Biochemist: The target is a YCII-related domain-containing protein from Rhodotorula, possibly just one domain of it, and the binder is a 72-residue minibinder.

Target sequence: MSGPAHSAPAPYGPNVWDVPLPKPADEMKVFHGVLPDFKEGSKRMECRAAHIVYAKVAFQRGWIISGGAIFADEDSTEMVGSWILLRAESLKQARSLLEQDVYTTGGAWDPSQFELRPIAIAPLAQEGDGGSFAAYLESAKK

Starting binder: DEFYENMSPEEKEEVREVDEIAEYFSERFRRQAEAAGDTRPPTAQELERALRNTTDPQERERLQLYIWYRFF

In silico complex, binder last:
């Protein structure tokens, strides 16, 4: 019996993200992606836990900078795709990595709809959420 | 089965742990909302604040995975 409405998803492969970056992170190019789910038969729910396990590695290795769900509209919690900021050496590599992600191989994302663009992330100054160790020491003196 | 064919036993256990974390925090936040007379799940901003206020490293890691589950 065939799987979902698109070509049957391949079994999950090894985690494509579980390799070191080929260059220091600040020398990598950065890409923005809009990664729609299949309109019918998307396997997002079935893949989600596995995707989180693999995406955690992508984040730890520095491939994925940030990302999240795209909702059907501003008042909906229905997920219809993902947005992502990722590092890669080229647009071709970025597409290849995303096509091997478990959301793609598992039948959540529809790779025929991927929109990828090279981008820059503006370097904005930001203090950490937990504060600095110095700030902690000042508060402890009280 | 065939869908998970190439995942290691460790990775499969991690999938189960993500599912358990999702259930744990979903129920915890549901109870908190009910106690406050609220019916909606926490927003991304509320979860970010909860993460900032969580100092235990293990609990922080688990909450981070829940946030990924909610929004990835």
């Amino acid at each position: 019996m065939s799987g979902p409405a698109h070509s049957a998803p391949a079994p999950y492969g090894p985690n494509v993200w579980d390799v070191p970056l080929p260059k220091p992170a600040d020398e990598m190019k950065v890409f923005h992606g809009v990664l729609p789910d299949f309109k019918e038969g998307s396997k997002r729910m079935e893949c989600r836990a596995a995707h989180i396990v693999y995406a955690k590695v992508a984040f730890q290795r520095g491939w994925i900078i940030s990302g999240g769900a795209i909702f059907a509209d501003e008042d909906s919690t229905e997920m219809v795709g993902s947005w992502i900021l990722l590092r890669a050496e080229s647009l071709k590599q970025a597409r290849s990595l995303l096509e091997q992600d478990v959301y793609t191989t598992g039948g959540a994302w529809d790779p025929s709809q991927f929109e990828l663009r090279p981008i820059a992330i503006a370097p904005l100054a930001q203090e950490g959420d937990g504060g600095s160790f110095a700030a902690y020491l000042e508060s402890a003196k009280k | 089965d065939e869908f998970y064919e190439n995942m290691s036993p460790e990775e499969k256990e991690e999938v189960r742990e993500v599912d358990e974390i999702a259930e744990y925090f979903s129920e915890r936040f549901r109870r908190q909302a009910e106690a406050a007379g609220d019916t909606r799940p926490p927003t991304a901003q509320e979860l970010e604040r909860a993460l900032r206020n969580t100092t235990d490293p293990q609990e922080r890691e688990r909450l981070q995975l829940y946030i990924w589950y909610r929004f990835f």

What does the site look like?

Structural biologist: It centres on a helical stretch of the target, R44 to F59, flanked by Y12 in a loop, a strand carrying G67 to A69, and a helix around Y103. The binder meets it with helices 1, 2 and 4 and its C-terminal residue. All the structures and changes in binding here come from computation, not experiment.

Biochemist: What does F72P do at the binder's C-terminus?

Structural biologist: It is predicted to bind far worse. F72 lies against the target's H51, I52, A55, G67 and G68, and its backbone hydrogen-bonds to target R44 and Y103. With proline, the binder has no reliable placement. Losing the large side chain and constraining the backbone could both contribute.

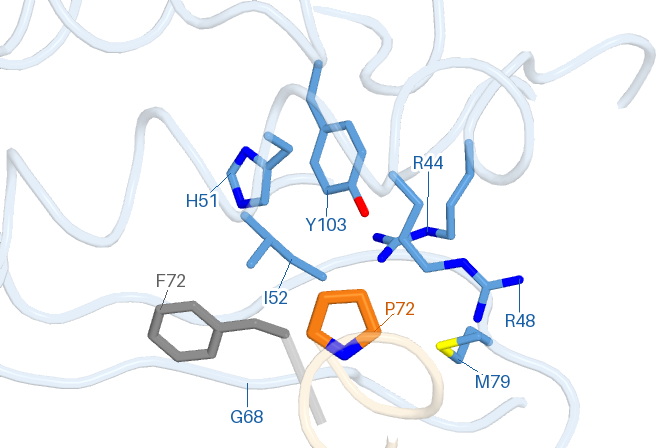
F72P near target R44, H51, I52 and Y103, with the old side chain gray, the new one orange and target residues blue. Throughout, dashed lines are the polar contacts of just the one model drawn; a bond that most other predictions lack is treated as absent in the text.

Biochemist: What about E2M+F3Y+Y69Q?

Structural biologist: The modelled interface deteriorates, and the pose is uncertain. Binder E2 has no consistent contact, but F3 touches target Y12, C47 and G106, and Y69 rests on and hydrogen-bonds to target R48. Altering both aromatics may weaken both ends of the interface, though their effects can't be separated.

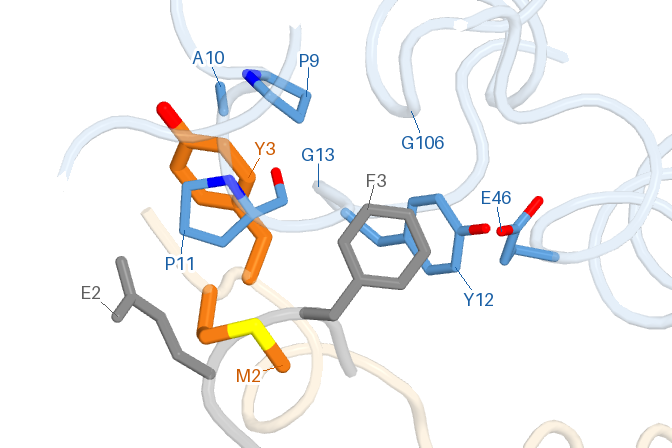
F3Y and E2M, laid onto the earlier pose, near target Y12, E46 and G106.

Biochemist: And E5L+W68M?

Structural biologist: This design is predicted to bind better and becomes the incumbent. Binder position 5 has no steady contact either way. In helix 4, M68 keeps tryptophan's contacts with target I52, A55 and F59, but not K56. The pose shifts, and target I52 meets binder Y69 instead of F72. Flexible methionine may fit this greasy patch more easily, but E5L could contribute too.

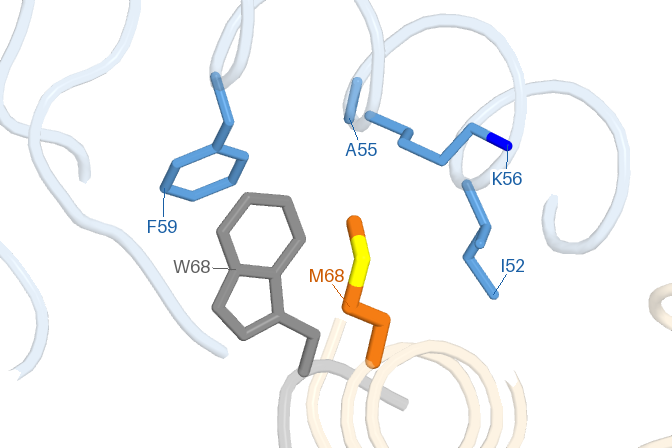
W68M beside target I52, A55, K56 and F59.

Biochemist: On that background, what does E11R do in helix 2?

Structural biologist: It is predicted to boost binding, so it is carried forward. The glutamate hydrogen-bonds to target Y54; arginine gives up that bond, still leans on the ring, and forms a salt bridge with target D18. That charge pairing is a plausible cause. The pose also shifts, with binder S8 and P9 replacing M7 against target Y12.

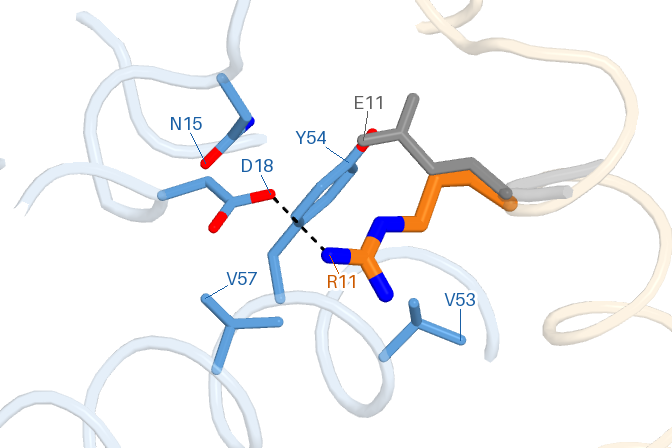
E11R with target D18, V53 and Y54.

Biochemist: How does E61I+F71L+F72R fare?

Structural biologist: It is far inferior by the score, with no trustworthy pose. Isoleucine cannot keep binder E61's salt bridge to target K56, and arginine puts a charge where F72 meets a largely nonpolar surface. Binder F71, whose backbone pairs with target A69, changes too, so the blame can't be assigned.

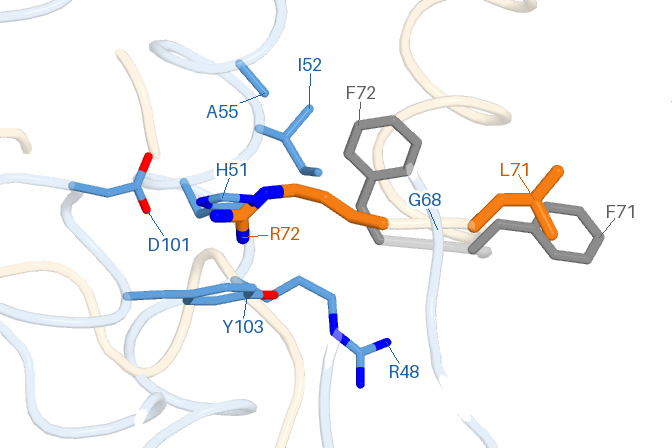
F72R and F71L, laid onto the earlier pose, near target R48, I52, A55 and Y103.

Biochemist: What happens with Y4F+D19R+F71V?

Structural biologist: Predicted binding is worse. Binder position 4 still only grazes target A50, R19 gains a hydrogen bond to the backbone of target E46, and V71 keeps the backbone bond to target A69. However, the E61 bridge to target K56 goes, as do the contacts of binder V18 with target I52 and binder M68 with target A55. Those losses may outweigh the gain.

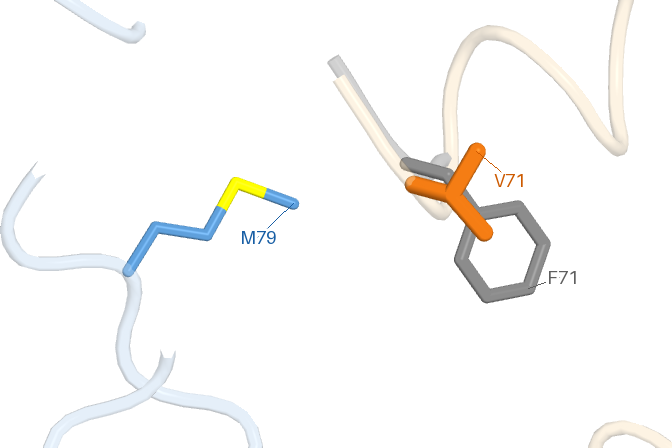
F71V beside target M79.

Biochemist: And F3V+V18E+F71D?

Structural biologist: The modelled interface deteriorates sharply, and the binder can't be placed with confidence. Valine offers less surface than binder F3 to the patch around target C47 and V102. E18 brings a charge where binder V18 touches target A49 and I52, and D71 swaps a ring for another charge. Any of these could be costly.

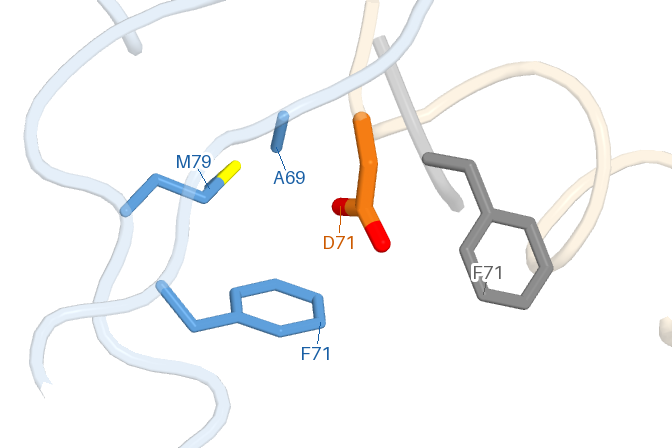
F71D near target A69, F71 and M79.

Biochemist: What about F3W+N6R+D19K?

Structural biologist: The modelled interface improves, giving a new incumbent. W3 in helix 1 covers target C47, A50, V102 and G106, as phenylalanine does, though no longer E46. R6, like asparagine, only skims the target's P11 to G13 loop, while K19 settles against target A49, which aspartate hardly reaches. The broader ring and longer side chain may both help, but neither is isolated.

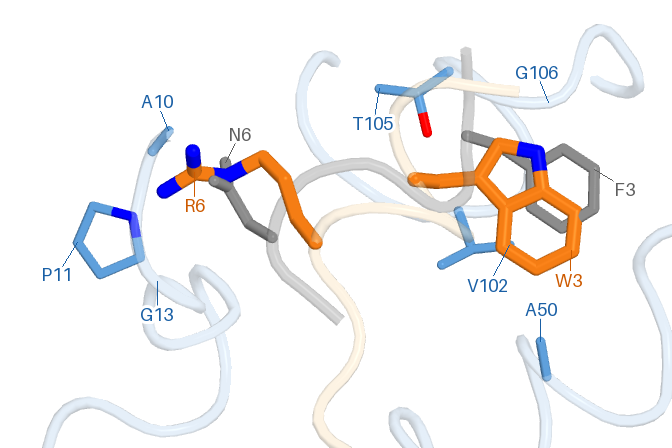
F3W and N6R near target P11, A50, V102 and G106.

Biochemist: What comes of D1P+E13R+F72L?

Structural biologist: It is superior by the score, and all three mutations are kept. Binder positions 1 and 13 have no steady target contact before or after. L72 retains the backbone bonds to target R44 and Y103 and the contact with I52, but loses A55, F59 and G67. The contacts don't explain the gain.

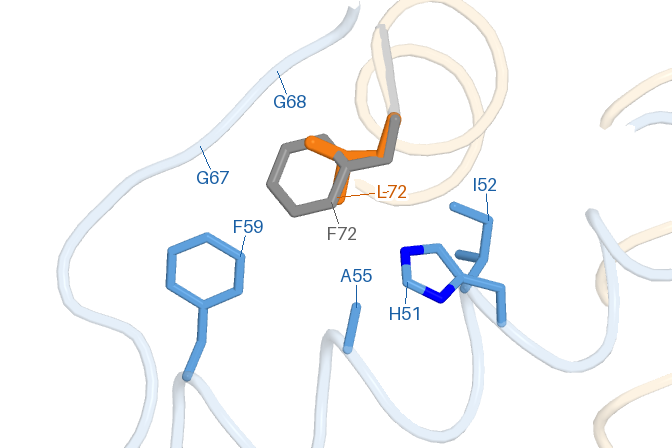
F72L beside target I52, A55, F59 and G67.

Biochemist: And W3N+R6Y?

Structural biologist: Together they are predicted to diminish binding. N3 touches only target T105, leaving the patch that tryptophan covers, while Y6 picks up target A10. A small polar side chain is probably a poor substitute for that broad ring.

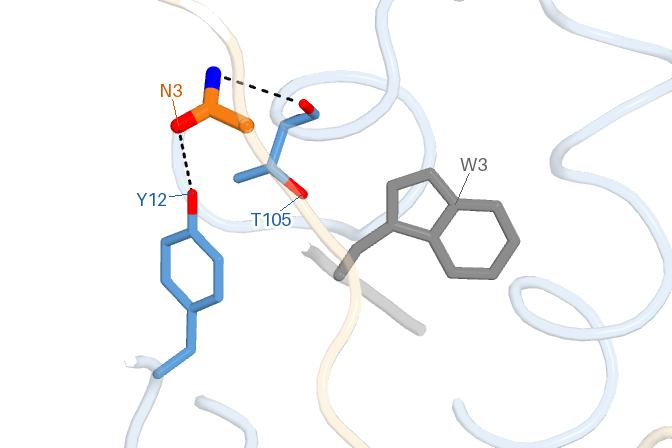
W3N near target Y12 and T105, with the old binder laid onto the new pose.

Biochemist: How about R11K+F71I?

Structural biologist: That design is predicted to bind much worse. K11 lies along target V53 and Y54 without bridging to D18, so positive charge alone seems insufficient. I71 keeps its backbone bond, but binder E61 loses target K56, and W3 and M68 lose some packing. Either mutation could be responsible.

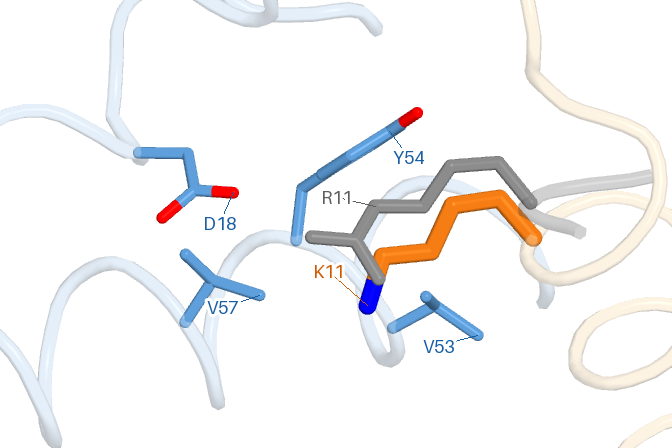
R11K with target D18, V53 and Y54.

Biochemist: What does K19R+L72A do?

Structural biologist: Predicted binding falls steeply. R19 touches target A49 just as lysine does. A72 keeps the backbone bonds but no longer reaches target I52, suggesting that the terminus needs some nonpolar bulk. Binder E61 also loses its salt bridge and M68 loses target F59, although binder E48 gains a hydrogen bond to target S139.

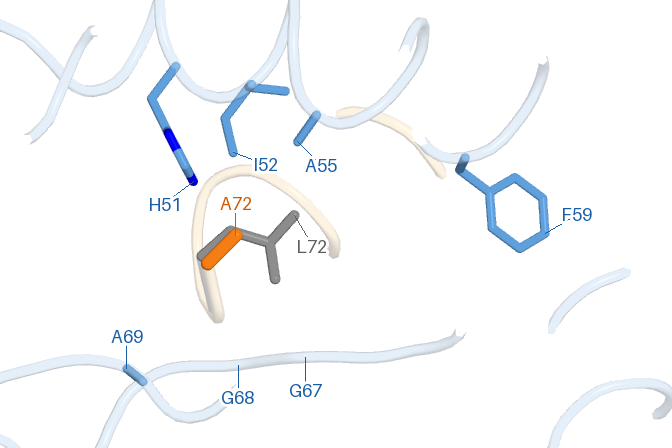
L72A near target I52, A55 and G68.

Biochemist: And R11F+L65F?

Structural biologist: It is inferior by the score. F11 spreads over target A50, V53 and Y54, and F65 in helix 4 presses on target I52 and K56, which leucine only brushes. But the bridge to target D18 is gone, and binder M7 and S8 lose their contacts. The added hydrophobic contact apparently doesn't compensate.

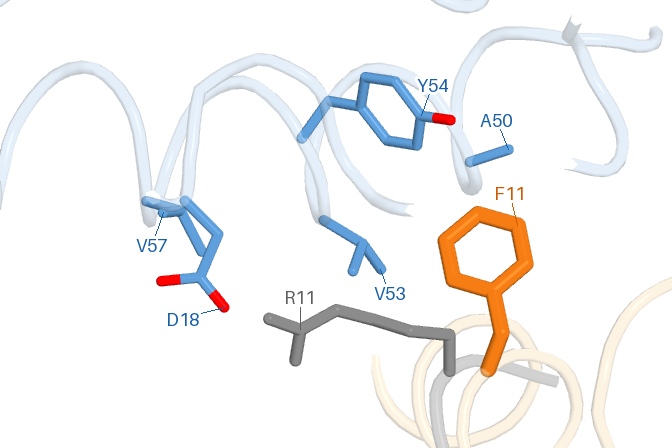
R11F with target D18, A50, V53 and Y54.

Biochemist: What about W3F+M68W, which restores two starting residues?

Structural biologist: The pair is predicted to bind worse. F3 touches the same target residues as W3. Binder M68, which in the incumbent also reaches target K56, gives way to a tryptophan that misses target A55. This fits the earlier gains at these positions, without showing which matters more.

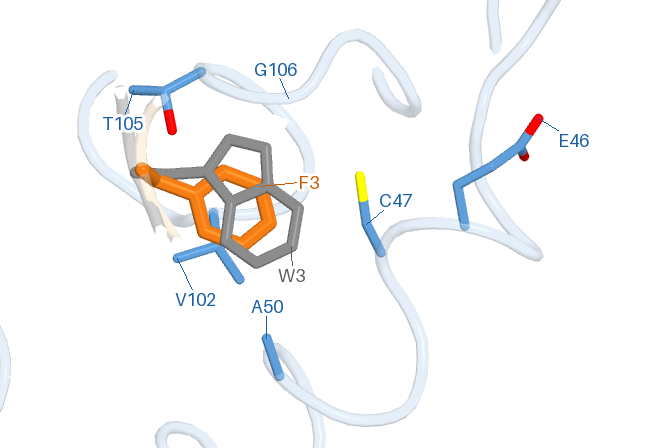
W3F near target C47, A50, V102 and G106.

Biochemist: And E61D+F71Q+L72F?

Structural biologist: The modelled interface deteriorates greatly. The shorter D61 loses the bridge to target K56, while Q71 keeps the backbone bond. F72 adds contacts with target H51, A55, G67 and G68, yet binder W3, V18 and M68 each lose some packing. More contact at the terminus doesn't rescue this combination.

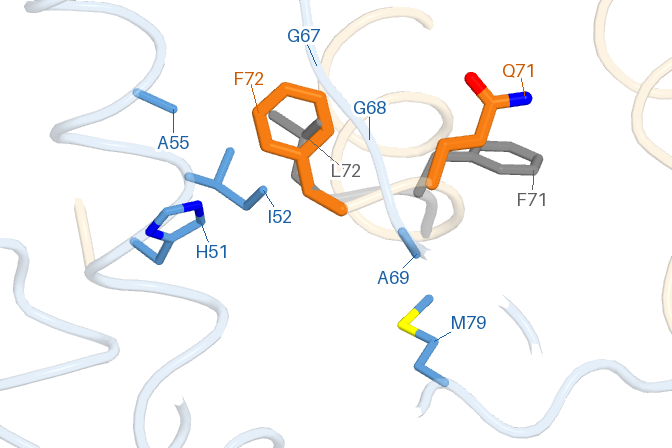
L72F and F71Q near target H51, I52, A69 and M79.

Biochemist: What does S8M do alone?

Structural biologist: It is predicted to diminish binding. Binder S8, in the loop between helices 1 and 2, sits against target Y12, whereas methionine finds no steady partner. A small residue may suit this turn better.

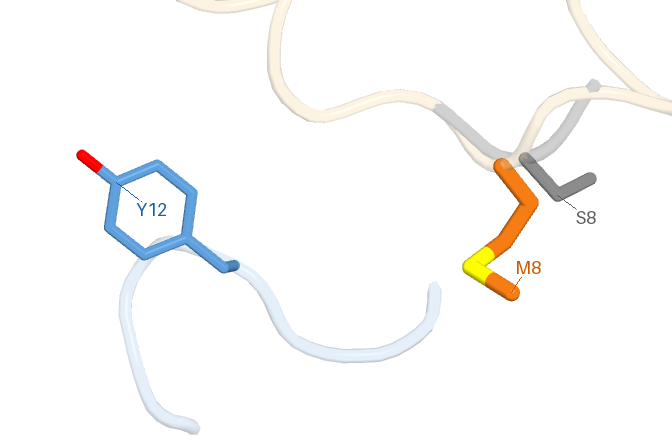
S8M beside target Y12.

Biochemist: How does R11E+E14Q+V18L compare?

Structural biologist: It is inferior by the score. Q14 still touches target V53, and L18 still touches target A49 and I52, though binder Y69 loses I52. E11 regains the hydrogen bond to target Y54 but cannot pair with the like-charged D18, which is the likeliest cost.

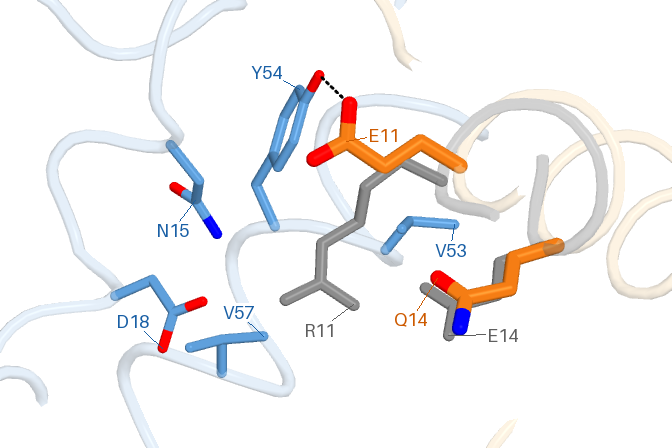
R11E and E14Q near target D18, V53 and Y54.

Biochemist: And R11M by itself?

Structural biologist: The design is predicted to bind worse. Methionine lies against target V53 and Y54 but cannot form the D18 salt bridge, and binder M7 and P9 lose contacts. This single mutation supports the inference that arginine offers more than a long side chain.

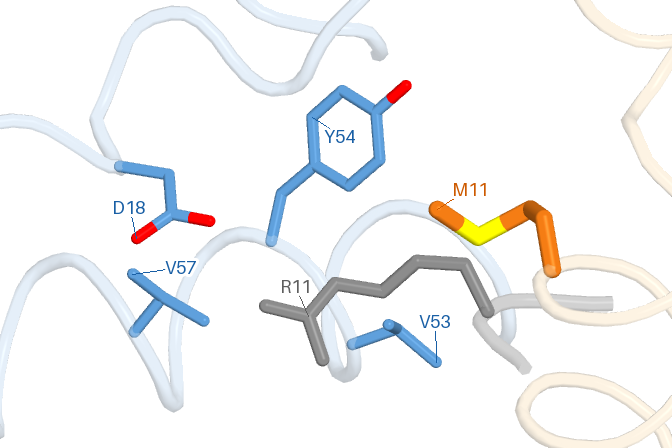
R11M with target D18, V53 and Y54.

Biochemist: What happens with M7L+V15F+M68L?

Structural biologist: They are predicted to diminish binding severely. L7 keeps target Y54 but loses A50, and F15 meets target A49 and A50 as valine does. L68 retains only target I52, losing A55, K56 and F59. Branched leucine may lack methionine's reach, though the other mutations could share the blame.

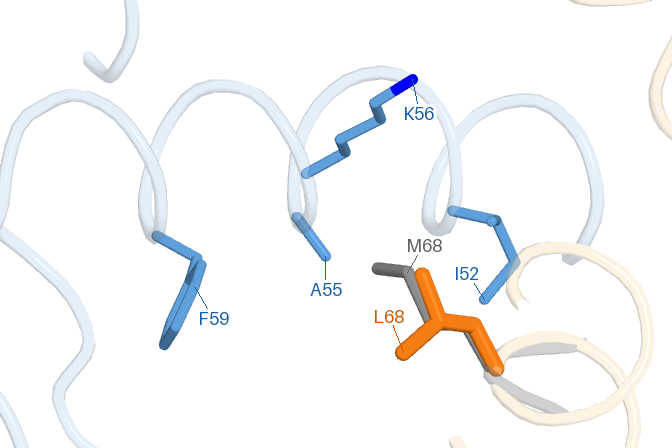
M68L beside target I52, A55, K56 and F59.

Biochemist: Which design is best overall?

Structural biologist: The incumbent carrying D1P+F3W+E5L+N6R+E11R+E13R+D19K+W68M+F72L. It is predicted to bind far better than the start, with a confidently modelled interface.

Final binder: PEWYLRMSPERKREVREVKEIAEYFSERFRRQAEAAGDTRPPTAQELERALRNTTDPQERERLQLYIMYRFL

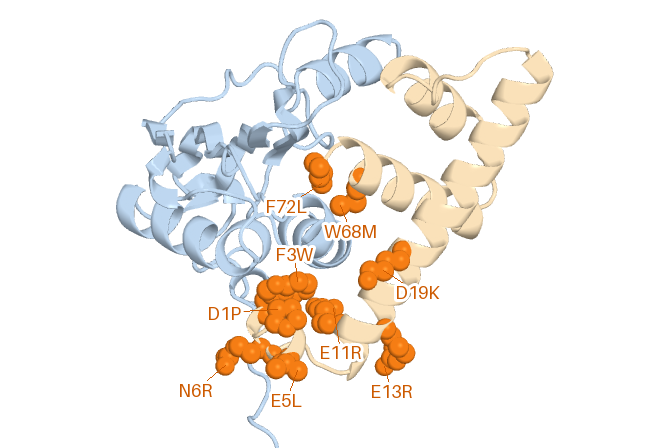
The final complex, with the target pale blue, the binder pale orange and side chains that differ from the start as orange spheres.

Biochemist: So what does this target want from a binder?

Structural biologist: The predictions most clearly favor arginine at binder position 11, pairing with target D18 while resting on Y54, and a small serine at 8 against target Y12. Single mutations support both.

Evidence from combined mutations favors tryptophan at binder position 3 over target C47, A50 and V102, methionine at 68 across target I52 to F59, and glutamate at 61 reaching target K56. Binder M7, V15, V18, K19 and Y69 line the target's central helix. At the terminus, the favored design has leucine at 72, touching target I52 with its backbone bonded to R44 and Y103. It also keeps F71: every design replacing it scores worse, even when the backbone bond to target A69 survives, though always alongside other mutations.

The predictions argue against proline at binder position 72 and, less directly, against alanine or arginine there, small residues at 3, a charge at 18, leucine at 68, and trading either salt bridge for hydrophobic contact.